Designing a nanobody against a DUF1580 domain-containing protein

The surface covered by this nanobody is mostly helical, with some loops, and mixes nonpolar side chains with polar and charged ones. It belongs to a DUF1580 domain-containing protein from Planctomycetaceae.

Target sequence: MINLKTETLLTLREATERVPGSPHVSTLHRWVKHGLKGIRLESCLVGGRRVTSVEAVGRFSHAITEKVDQRLSATTNDASASFDEVAAELVRAGL

Starting nanobody: QVQLVESGGGLVQAGGSLRLSCAASGRTFSVELMGWFRQAPGKERESVAAITASGTRTHYADSVKGRFTISRDNSKNTVYLQMNSLKPEDTAVYYCAAGLFAKGTAPKYFDYWGQGTQVTVSS

Predicted complex (target, then binder):
Amino acid sequence: MINLKTETLLTLREATERVPGSPHVSTLHRWVKHGLKGIRLESCLVGGRRVTSVEAVGRFSHAITEKVDQRLSATTNDASASFDEVAAELVRAGL
Amino acid sequence: QVQLVESGGGLVQAGGSLRLSCAASGRTFSVELMGWFRQAPGKERESVAAITASGTRTHYADSVKGRFTISRDNSKNTVYLQMNSLKPEDTAVYYCAAGLFAKGTAPKYFDYWGQGTQVTVSS
């Protein structure tokens, strides 16, 4: 839940600049509406404008990264996937 | 916001060791990527090492592999860079950085930057 008093608000267009690869703003709308890997980007309406926050983008990134880590760890059993493997998998997931 | 403060820099003889620390503070906020960069006078800032929030996945520049070790203490929100077998070419300002996504090690993946700490390696 976005805390309007404590969090740094971003329009969805502004939030595209915080996601490496600079996705089109329509991708972030899809993350809000449908999610990515079952995780929705948190947002709210402020004056009729949909906003998210730096903190919400961080929570979204954390949740997606945890899912990728769990999947790769289960696949590799006793070995951690390398940094590059995690990074590549986040890109494949649509980040 | 996240604030990053580096410490542990200084002057050291070639072959010596230093340990850099980077304390993260600010609002309760979990970043997925932390790392170290360095910049020597007249050169571009370059990635040195990176670590994921879990602490289990790391990346090193080829020039420091086997000599430098990045680690993280999640209880203190602190990242360390252990630098061994230091060479004069390691002389630079070292920057701690943090990012919201662990998608790579280029500067564009890092949203927050410290002010830097000087490391000088004399021959």
């Amino acid at each position: 839940m976005i805390n309007l008093k404590t969090e740094t608000l971003l329009t969805l267009r502004e939030a595209t600049e915080r996601v490496p690869g600079s996705p089109h703003v329509s991708t972030l709308h899809r993350w809000v509406k449908h999610g990515l890997k079952g995780i929705r980007l948190e947002s709210c309406l402020v004056g009729g404008r949909r906003v998210t926050s730096v903190e919400a983008v961080g929570r979204f990134s954390h949740a997606i990264t945890e899912k990728v880590d769990q999947r790769l760890s289960a696949t590799t059993n006793d070995a951690s996937a390398s940094f590059d493997e995690v990074a590549a998998e986040l890109v494949r997931a649509g980040l | 916001q996240v604030q990053l403060v580096e410490s542990g820099g200084g002057l050291v003889q070639a072959g010596g060791s230093l340990r850099l620390s980077c304390a993260a503070s600010g609002r309760t906020f979990s970043v997925e990527l932390m790392g170290w960069f360095r910049q020597a006078p007249g050169k571009e800032r370059e990635s040195v090492a990176a670590i994921t929030a879990s602490g289990t996945r790391t990346h090193y520049a080829d020039s420091v592999k086997g000599r430098f070790t990045i680690s993280r203490d999640n209880s203190k929100n602190t990242v360390y860079l252990q630098m061994n077998s230091l060479k004069p070419e390691d002389t630079a300002v070292y920057y701690c950085a943090a990012g919201l996504f662990a998608k790579g090690t280029a500067p564009k993946y890092f949203d927050y930057w410290g002010q830097g700490t000087q490391v000088t390696v004399s021959s």

Numbering runs sequentially along each chain, without an antibody numbering scheme. At the start, the binder's CDR1 loop meets target Thr6, Glu55, Ser61 and His62, CDR2 reaches Asp69 and Phe83, and CDR3 lies against Pro20, Val57, Phe83 and Leu95, among others. Every structure and effect described here is computed by prediction, and none is measured. Each design mutates the best binder so far, called the incumbent.

1. Binder lysine 103 to glycine alters a CDR3 residue that rests against target Pro20, Leu90 and Leu95 and hydrogen bonds to the backbones of Pro20 and Leu95. The predicted interaction loses a great deal of strength, and the starting design stays. The variant has no reliable placement on the target. Glycine probably leaves this nonpolar patch uncovered, and may also loosen the loop.

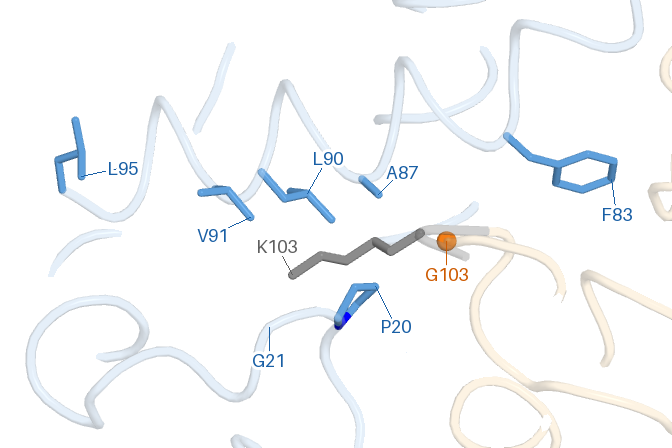
Lysine 103 to glycine near target Pro20, Leu90 and Leu95, with the old side chain gray, the new residue orange and the target's residues blue. Here and below, any dashes link polar atoms that lie close in one sampled model; only those that persist from model to model count as bonds in the text.

2. Binder serine 54 to glycine changes a CDR2 residue with no consistent target contact. Judged against the incumbent, the variant's modelled hold is looser, and the mutation is dropped. Its binding position is uncertain. Contacts do not explain the loss, though added loop flexibility might.

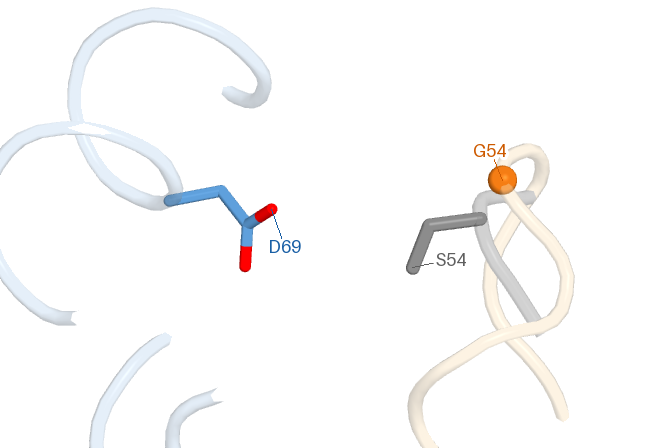
Serine 54 to glycine, shown with target Asp69.

3. Binder alanine 102 to leucine enlarges a CDR3 side chain that touches only target Phe83. The mutation is predicted to strengthen binding, and this design becomes the incumbent. Leucine reaches Val86 and Leu90 as well as Phe83. Covering more of this hydrophobic helix face apparently outweighs the losses at binder Lys103, which gives up its hydrogen bond to Pro20 and its packing against Leu95.

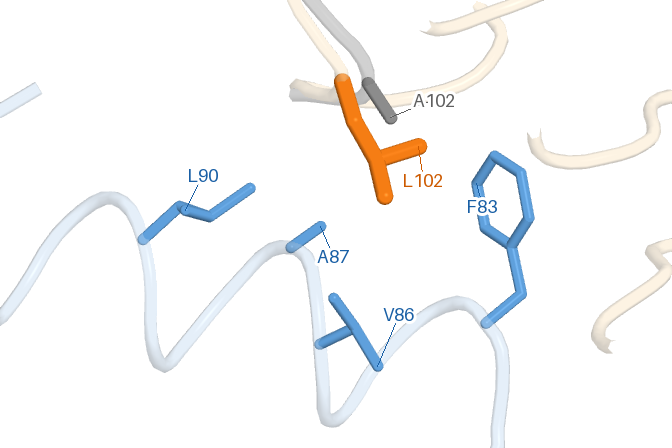
Alanine 102 to leucine beside target Phe83, Val86, Ala87 and Leu90.

4. Binder threonine 56 to arginine comes together with leucine 102 to methionine. The CDR2 threonine only grazes target Asp69, while the leucine contacts Phe83, Val86 and Leu90. The binder bearing both is expected to stick better than the incumbent, so both are carried forward. Arg56 forms a salt bridge with Asp69, and Met102 adds Ala87 to the leucine's contacts. Elsewhere, binder Arg57 gains a hydrogen bond to target Ser73, and binder Glu32 stops packing against Ser61 and His62. Charge pairing and broader nonpolar contact could each help, but their effects cannot be separated.

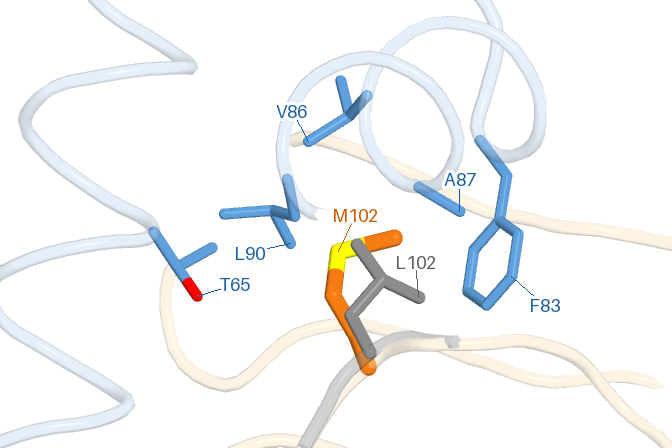
Leucine 102 to methionine among target Thr65, Phe83, Val86, Ala87 and Leu90.

5. Binder tyrosine 112 to aspartate replaces a CDR3 ring that merely brushes target Arg18 and Val54. The computed interaction is far weaker than the incumbent's, and tyrosine stays. No dependable complex emerges. Such faint contacts hardly explain so large a loss; the ring may instead support the shape of CDR3.

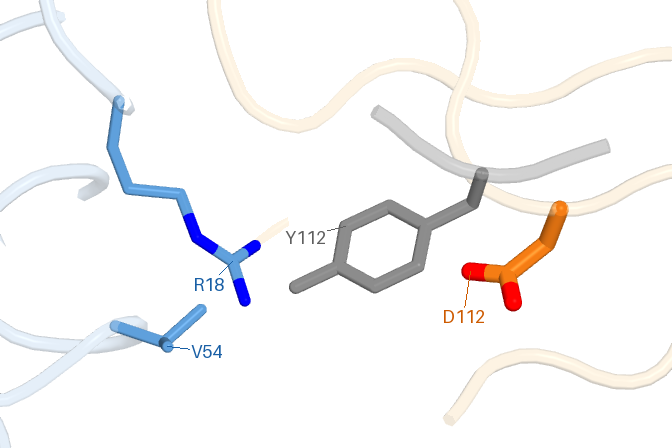
Tyrosine 112 to aspartate near target Arg18 and Val54.

6. Binder lysine 103 to arginine keeps the positive charge of a residue that now contacts target Pro20 and Leu95 and hydrogen bonds to the Leu95 backbone. The predicted hold is neither firmer nor looser, so the incumbent stands. Arginine hydrogen bonds to the backbones of both residues and lies against Pro20 and Val91. The extra hydrogen bond brings no evident gain, which suggests that polar contacts matter little here.

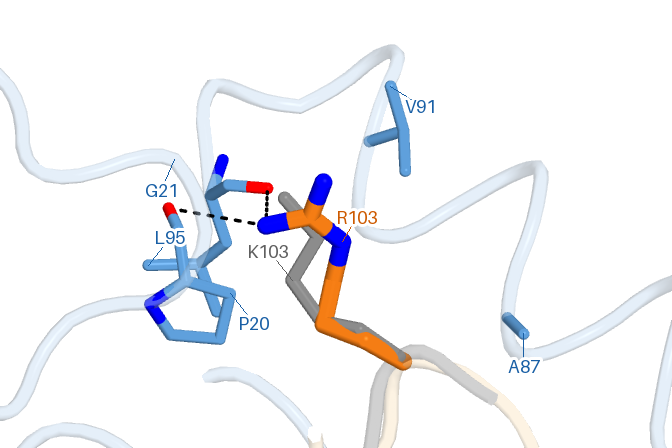
Lysine 103 to arginine beside target Pro20, Val91 and Leu95.

7. Binder methionine 102 to lysine alters the side chain nestled against target Phe83, Val86, Ala87 and Leu90. The mutation greatly weakens modelled binding and is discarded. The variant cannot be placed with confidence. Lysine resembles methionine in length and flexibility, so the likely problem is the cost of burying a charge on a hydrophobic surface.

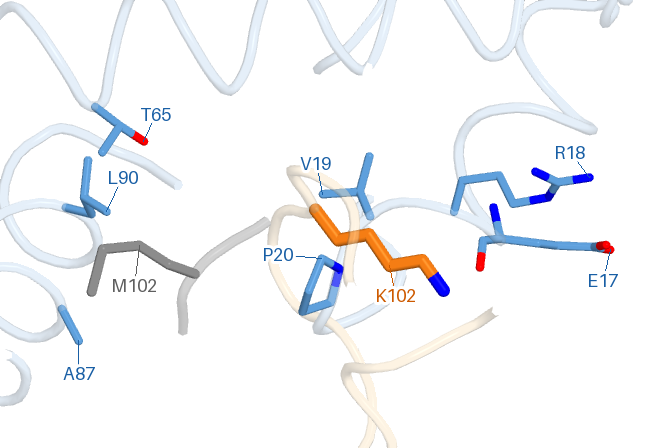
Methionine 102 to lysine, overlaid on the incumbent's pose, with target Pro20, Thr65, Ala87 and Leu90.

8. Binder serine 30 to glutamate changes a CDR1 residue in glancing contact with target Val54, Glu55 and Gly58. This binder is predicted to stick worse than the incumbent, and serine is retained. Glutamate settles against Gly58, but its negative charge may be unwelcome so near target Glu55.

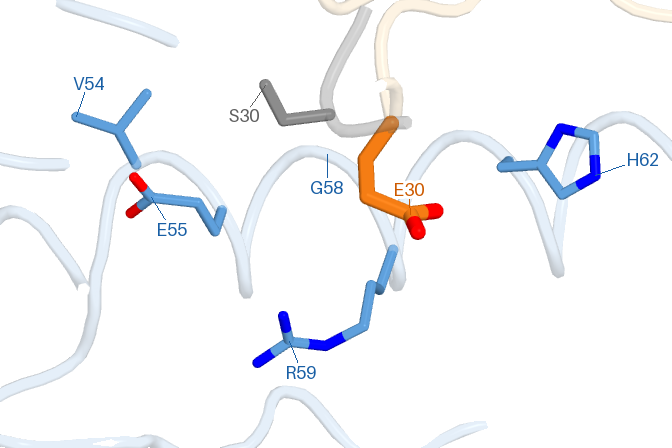
Serine 30 to glutamate near target Val54, Glu55, Gly58 and His62.

9. Binder tyrosine 109 to lysine replaces a CDR3 ring that leans on target Pro20. The modelled interaction loses much of its strength, leaving the incumbent in place. No convincing binding arrangement is found. Aromatic rings pack well against proline, and a flexible, charged chain is probably a poor substitute.

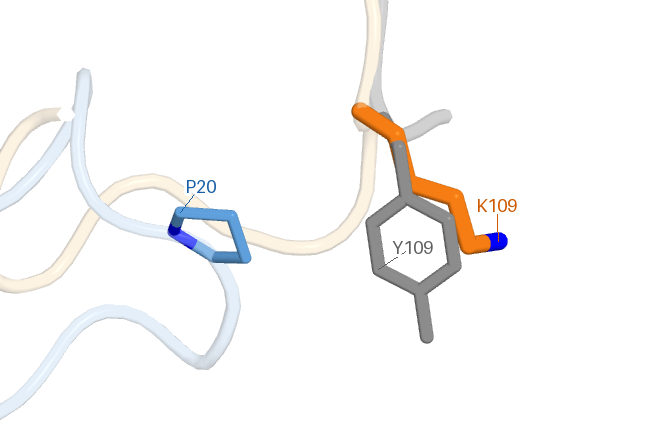
Tyrosine 109 to lysine, overlaid on the incumbent's pose, with target Pro20.

10. Binder phenylalanine 101 to leucine shrinks a CDR3 side chain that contacts target Val19, Pro20, Val57, Ser61 and Leu95. Against the incumbent, the expected hold is far looser, and the mutation is rejected. Leucine keeps Val19, Pro20 and Ser61 but loses Val57 and Leu95. Its shape may suit this site poorly, although one substitution cannot establish that a ring is required.

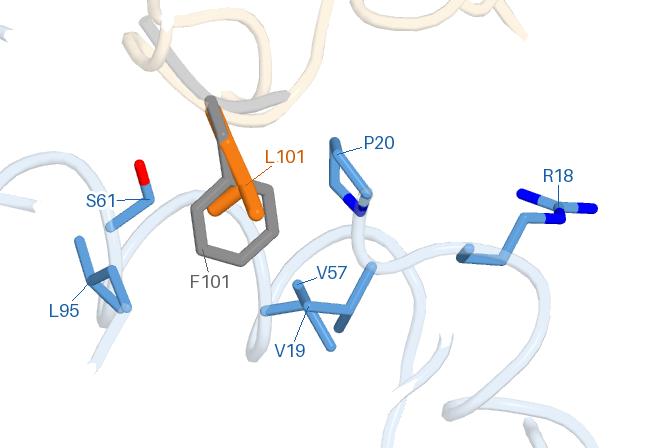
Phenylalanine 101 to leucine among target Val19, Pro20, Val57, Ser61 and Leu95.

11. Binder arginine 57 to leucine changes a well-connected CDR2 residue. The arginine lies against target Asp69, Ala81, Phe83 and Val86, forms a salt bridge with Asp69, and hydrogen bonds to Ser73 and the backbones of Ala79 and Ala81. The mutation strengthens predicted binding, giving a new incumbent. Leucine keeps the packing against Asp69, Phe83 and Val86. Binder Arg56 picks up a hydrogen bond to the Ala81 backbone, and binder Glu32 packs against His62 again. With Arg56 available for the polar partners, a compact hydrophobic neighbor plausibly fits better than a second positive charge.

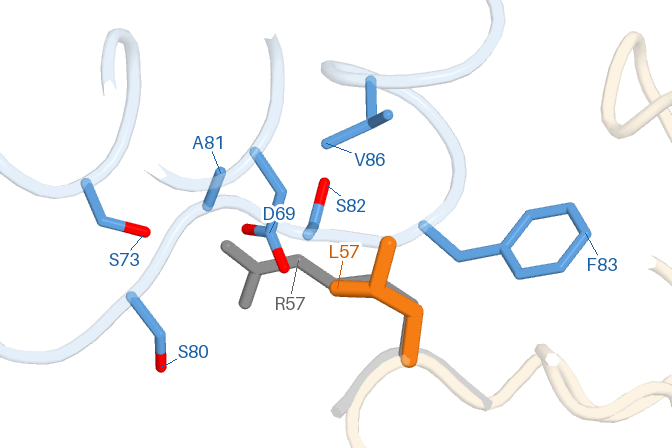
Arginine 57 to leucine beside target Asp69, Ser73, Ala81, Phe83 and Val86.

12. Binder leucine 57 to tryptophan puts a large ring system where leucine meets target Asp69, Phe83 and Val86. The variant is expected to stick far worse than the incumbent, so leucine remains. Its position on the target is unresolved. Tryptophan is probably too broad and rigid for a space that accepts leucine or a flexible arginine.

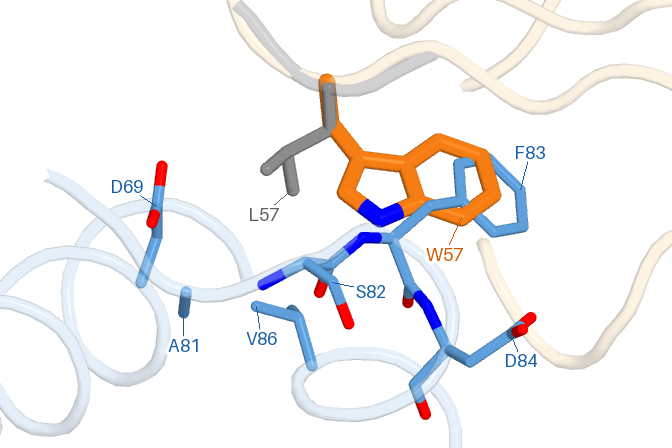
Leucine 57 to tryptophan, overlaid on the incumbent's pose, with target Asp69, Phe83 and Val86.

13. Binder phenylalanine 101 to valine revisits the ring that touches target Val19, Pro20, Val57, Ser61 and Leu95. The computed interaction roughly keeps the incumbent's strength, and phenylalanine is kept. Valine contacts only Pro20 and Leu95, while binder Leu100 gains contact with target Arg18. Size alone cannot explain why valine is tolerated when leucine was not. Both valine and phenylalanine reach Leu95, which may matter, but leucine was tested in an earlier incumbent, so the comparison is imperfect.

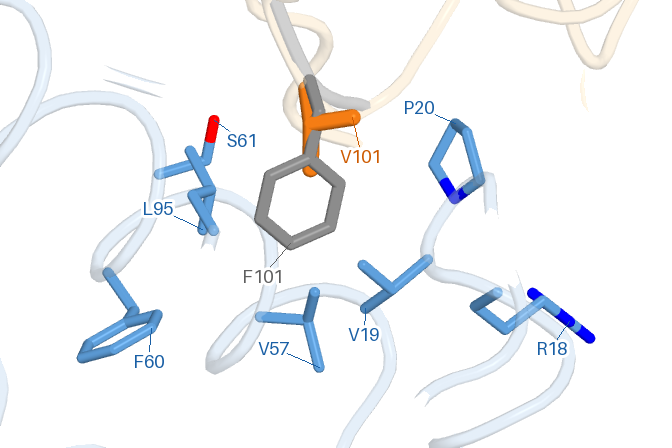
Phenylalanine 101 to valine among target Val19, Pro20, Val57, Ser61 and Leu95.

14. Binder glutamate 32 to glutamine neutralizes a CDR1 residue that hydrogen bonds to target His62, contacts His62 and Thr65, and sits near the like charge of Glu66. The modelled hold is looser than the incumbent's, and glutamate stays. Glutamine preserves the hydrogen bond and the Thr65 contact but no longer packs against His62, while binder Arg27 gains a hydrogen bond to target Thr8. A carboxylate may partner the histidine well enough to outweigh repulsion from Glu66.

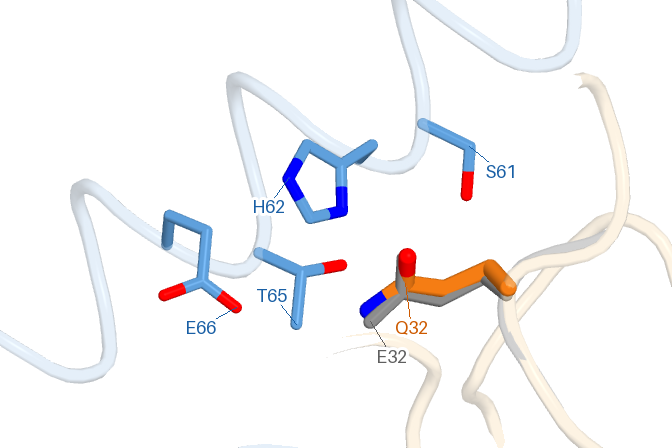
Glutamate 32 to glutamine near target Ser61, His62, Thr65 and Glu66.

15. Binder glycine 104 to serine adds a side chain where CDR3 just skims target Phe83 and Ala87. The mutation is predicted to weaken binding severely and is not kept. The variant finds no well-defined position. There may be no room for a side chain, or the loop may need a backbone conformation that favors glycine.

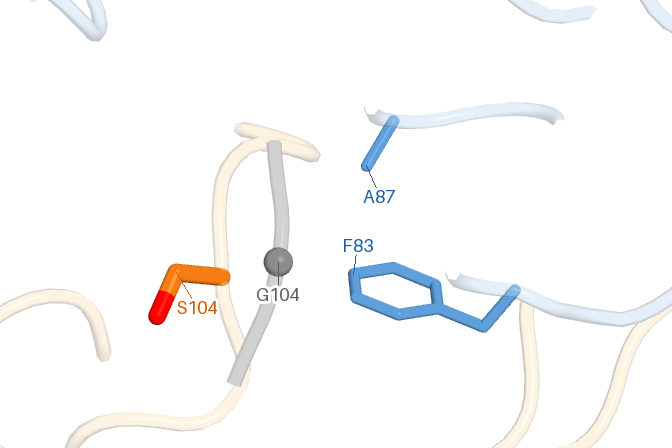
Glycine 104 to serine beside target Phe83 and Ala87.

16. Binder lysine 103 to valine shortens a residue that currently contacts target Pro20, Val91 and Leu95 and hydrogen bonds to the backbones of Pro20 and Leu95. The binder bearing valine is predicted to stick better and becomes the incumbent. Valine keeps all three packing partners without the hydrogen bonds. Binder Leu100 and Met102 gain contacts with target Arg18 and Thr65, respectively, while binder Ala50 loses Phe83. This site seems to reward nonpolar cover: glycine offers none, lysine and arginine offer it with a charge attached, and valine offers it without one.

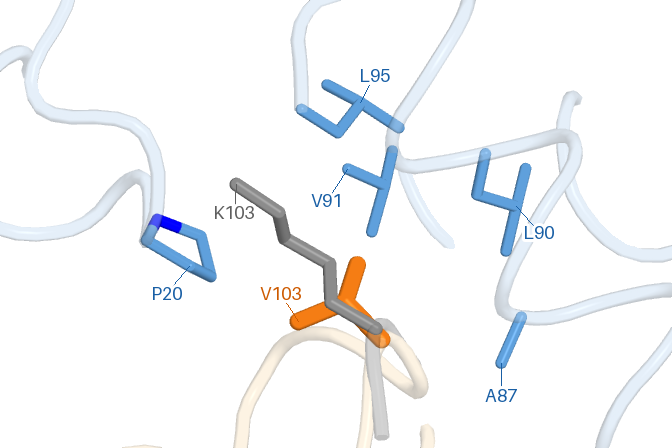
Lysine 103 to valine among target Pro20, Leu90, Val91 and Leu95.

17. Binder serine 30 to glutamine lengthens a residue that now rests against target Glu55. The predicted interaction is about as strong as the incumbent's, and serine stays. Glutamine makes only marginal contact with Gly58. Since this similarly sized, neutral residue is tolerated, glutamate's earlier loss more likely reflects charge than bulk, although the incumbents differ.

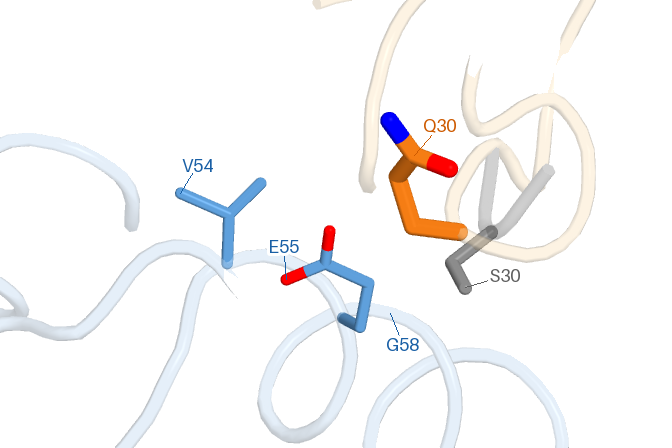
Serine 30 to glutamine near target Val54, Glu55 and Gly58.

The best design overall is design 16, which carries threonine 56 to arginine, arginine 57 to leucine, alanine 102 to methionine (by way of leucine) and lysine 103 to valine. It is predicted to bind far better than the starting nanobody, with a confidently modelled interface.

Final sequence: QVQLVESGGGLVQAGGSLRLSCAASGRTFSVELMGWFRQAPGKERESVAAITASGRLTHYADSVKGRFTISRDNSKNTVYLQMNSLKPEDTAVYYCAAGLFMVGTAPKYFDYWGQGTQVTVSS

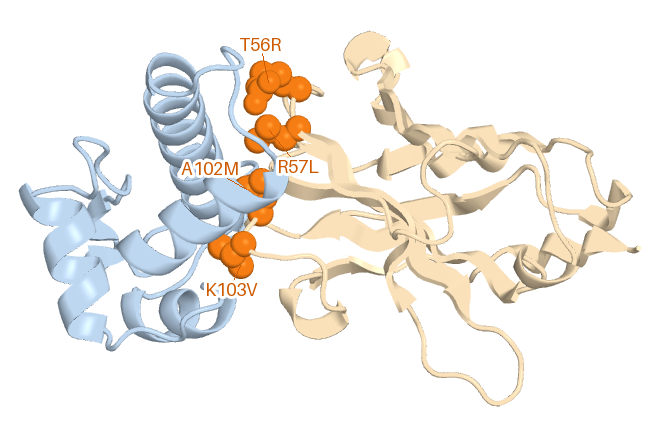
The whole final complex, with the target pale blue, the binder pale orange and the side chains that differ from the start as orange spheres.

For this target, the predictions favor a hydrophobic CDR3 at the center of the interface. Binder position 102 suits methionine or leucine against target Phe83, Val86 and Leu90, and position 103 suits valine against Pro20, Val91 and Leu95. Position 101 accepts phenylalanine or valine beside Pro20 and Leu95. In CDR2, the favored arrangement is a leucine at 57 against target Phe83 and Val86, next to an arginine at 56 that pairs with Asp69, though that arginine is never tested alone. In CDR1, glutamate at 32 is preferred opposite target His62.

The predictions also favor keeping binder Ser54, Gly104, Tyr109 and Tyr112, even though they touch the target little or not at all. They argue against lysine at 102, glycine at 103, leucine at 101, tryptophan's bulk at 57 and a negative charge at 30.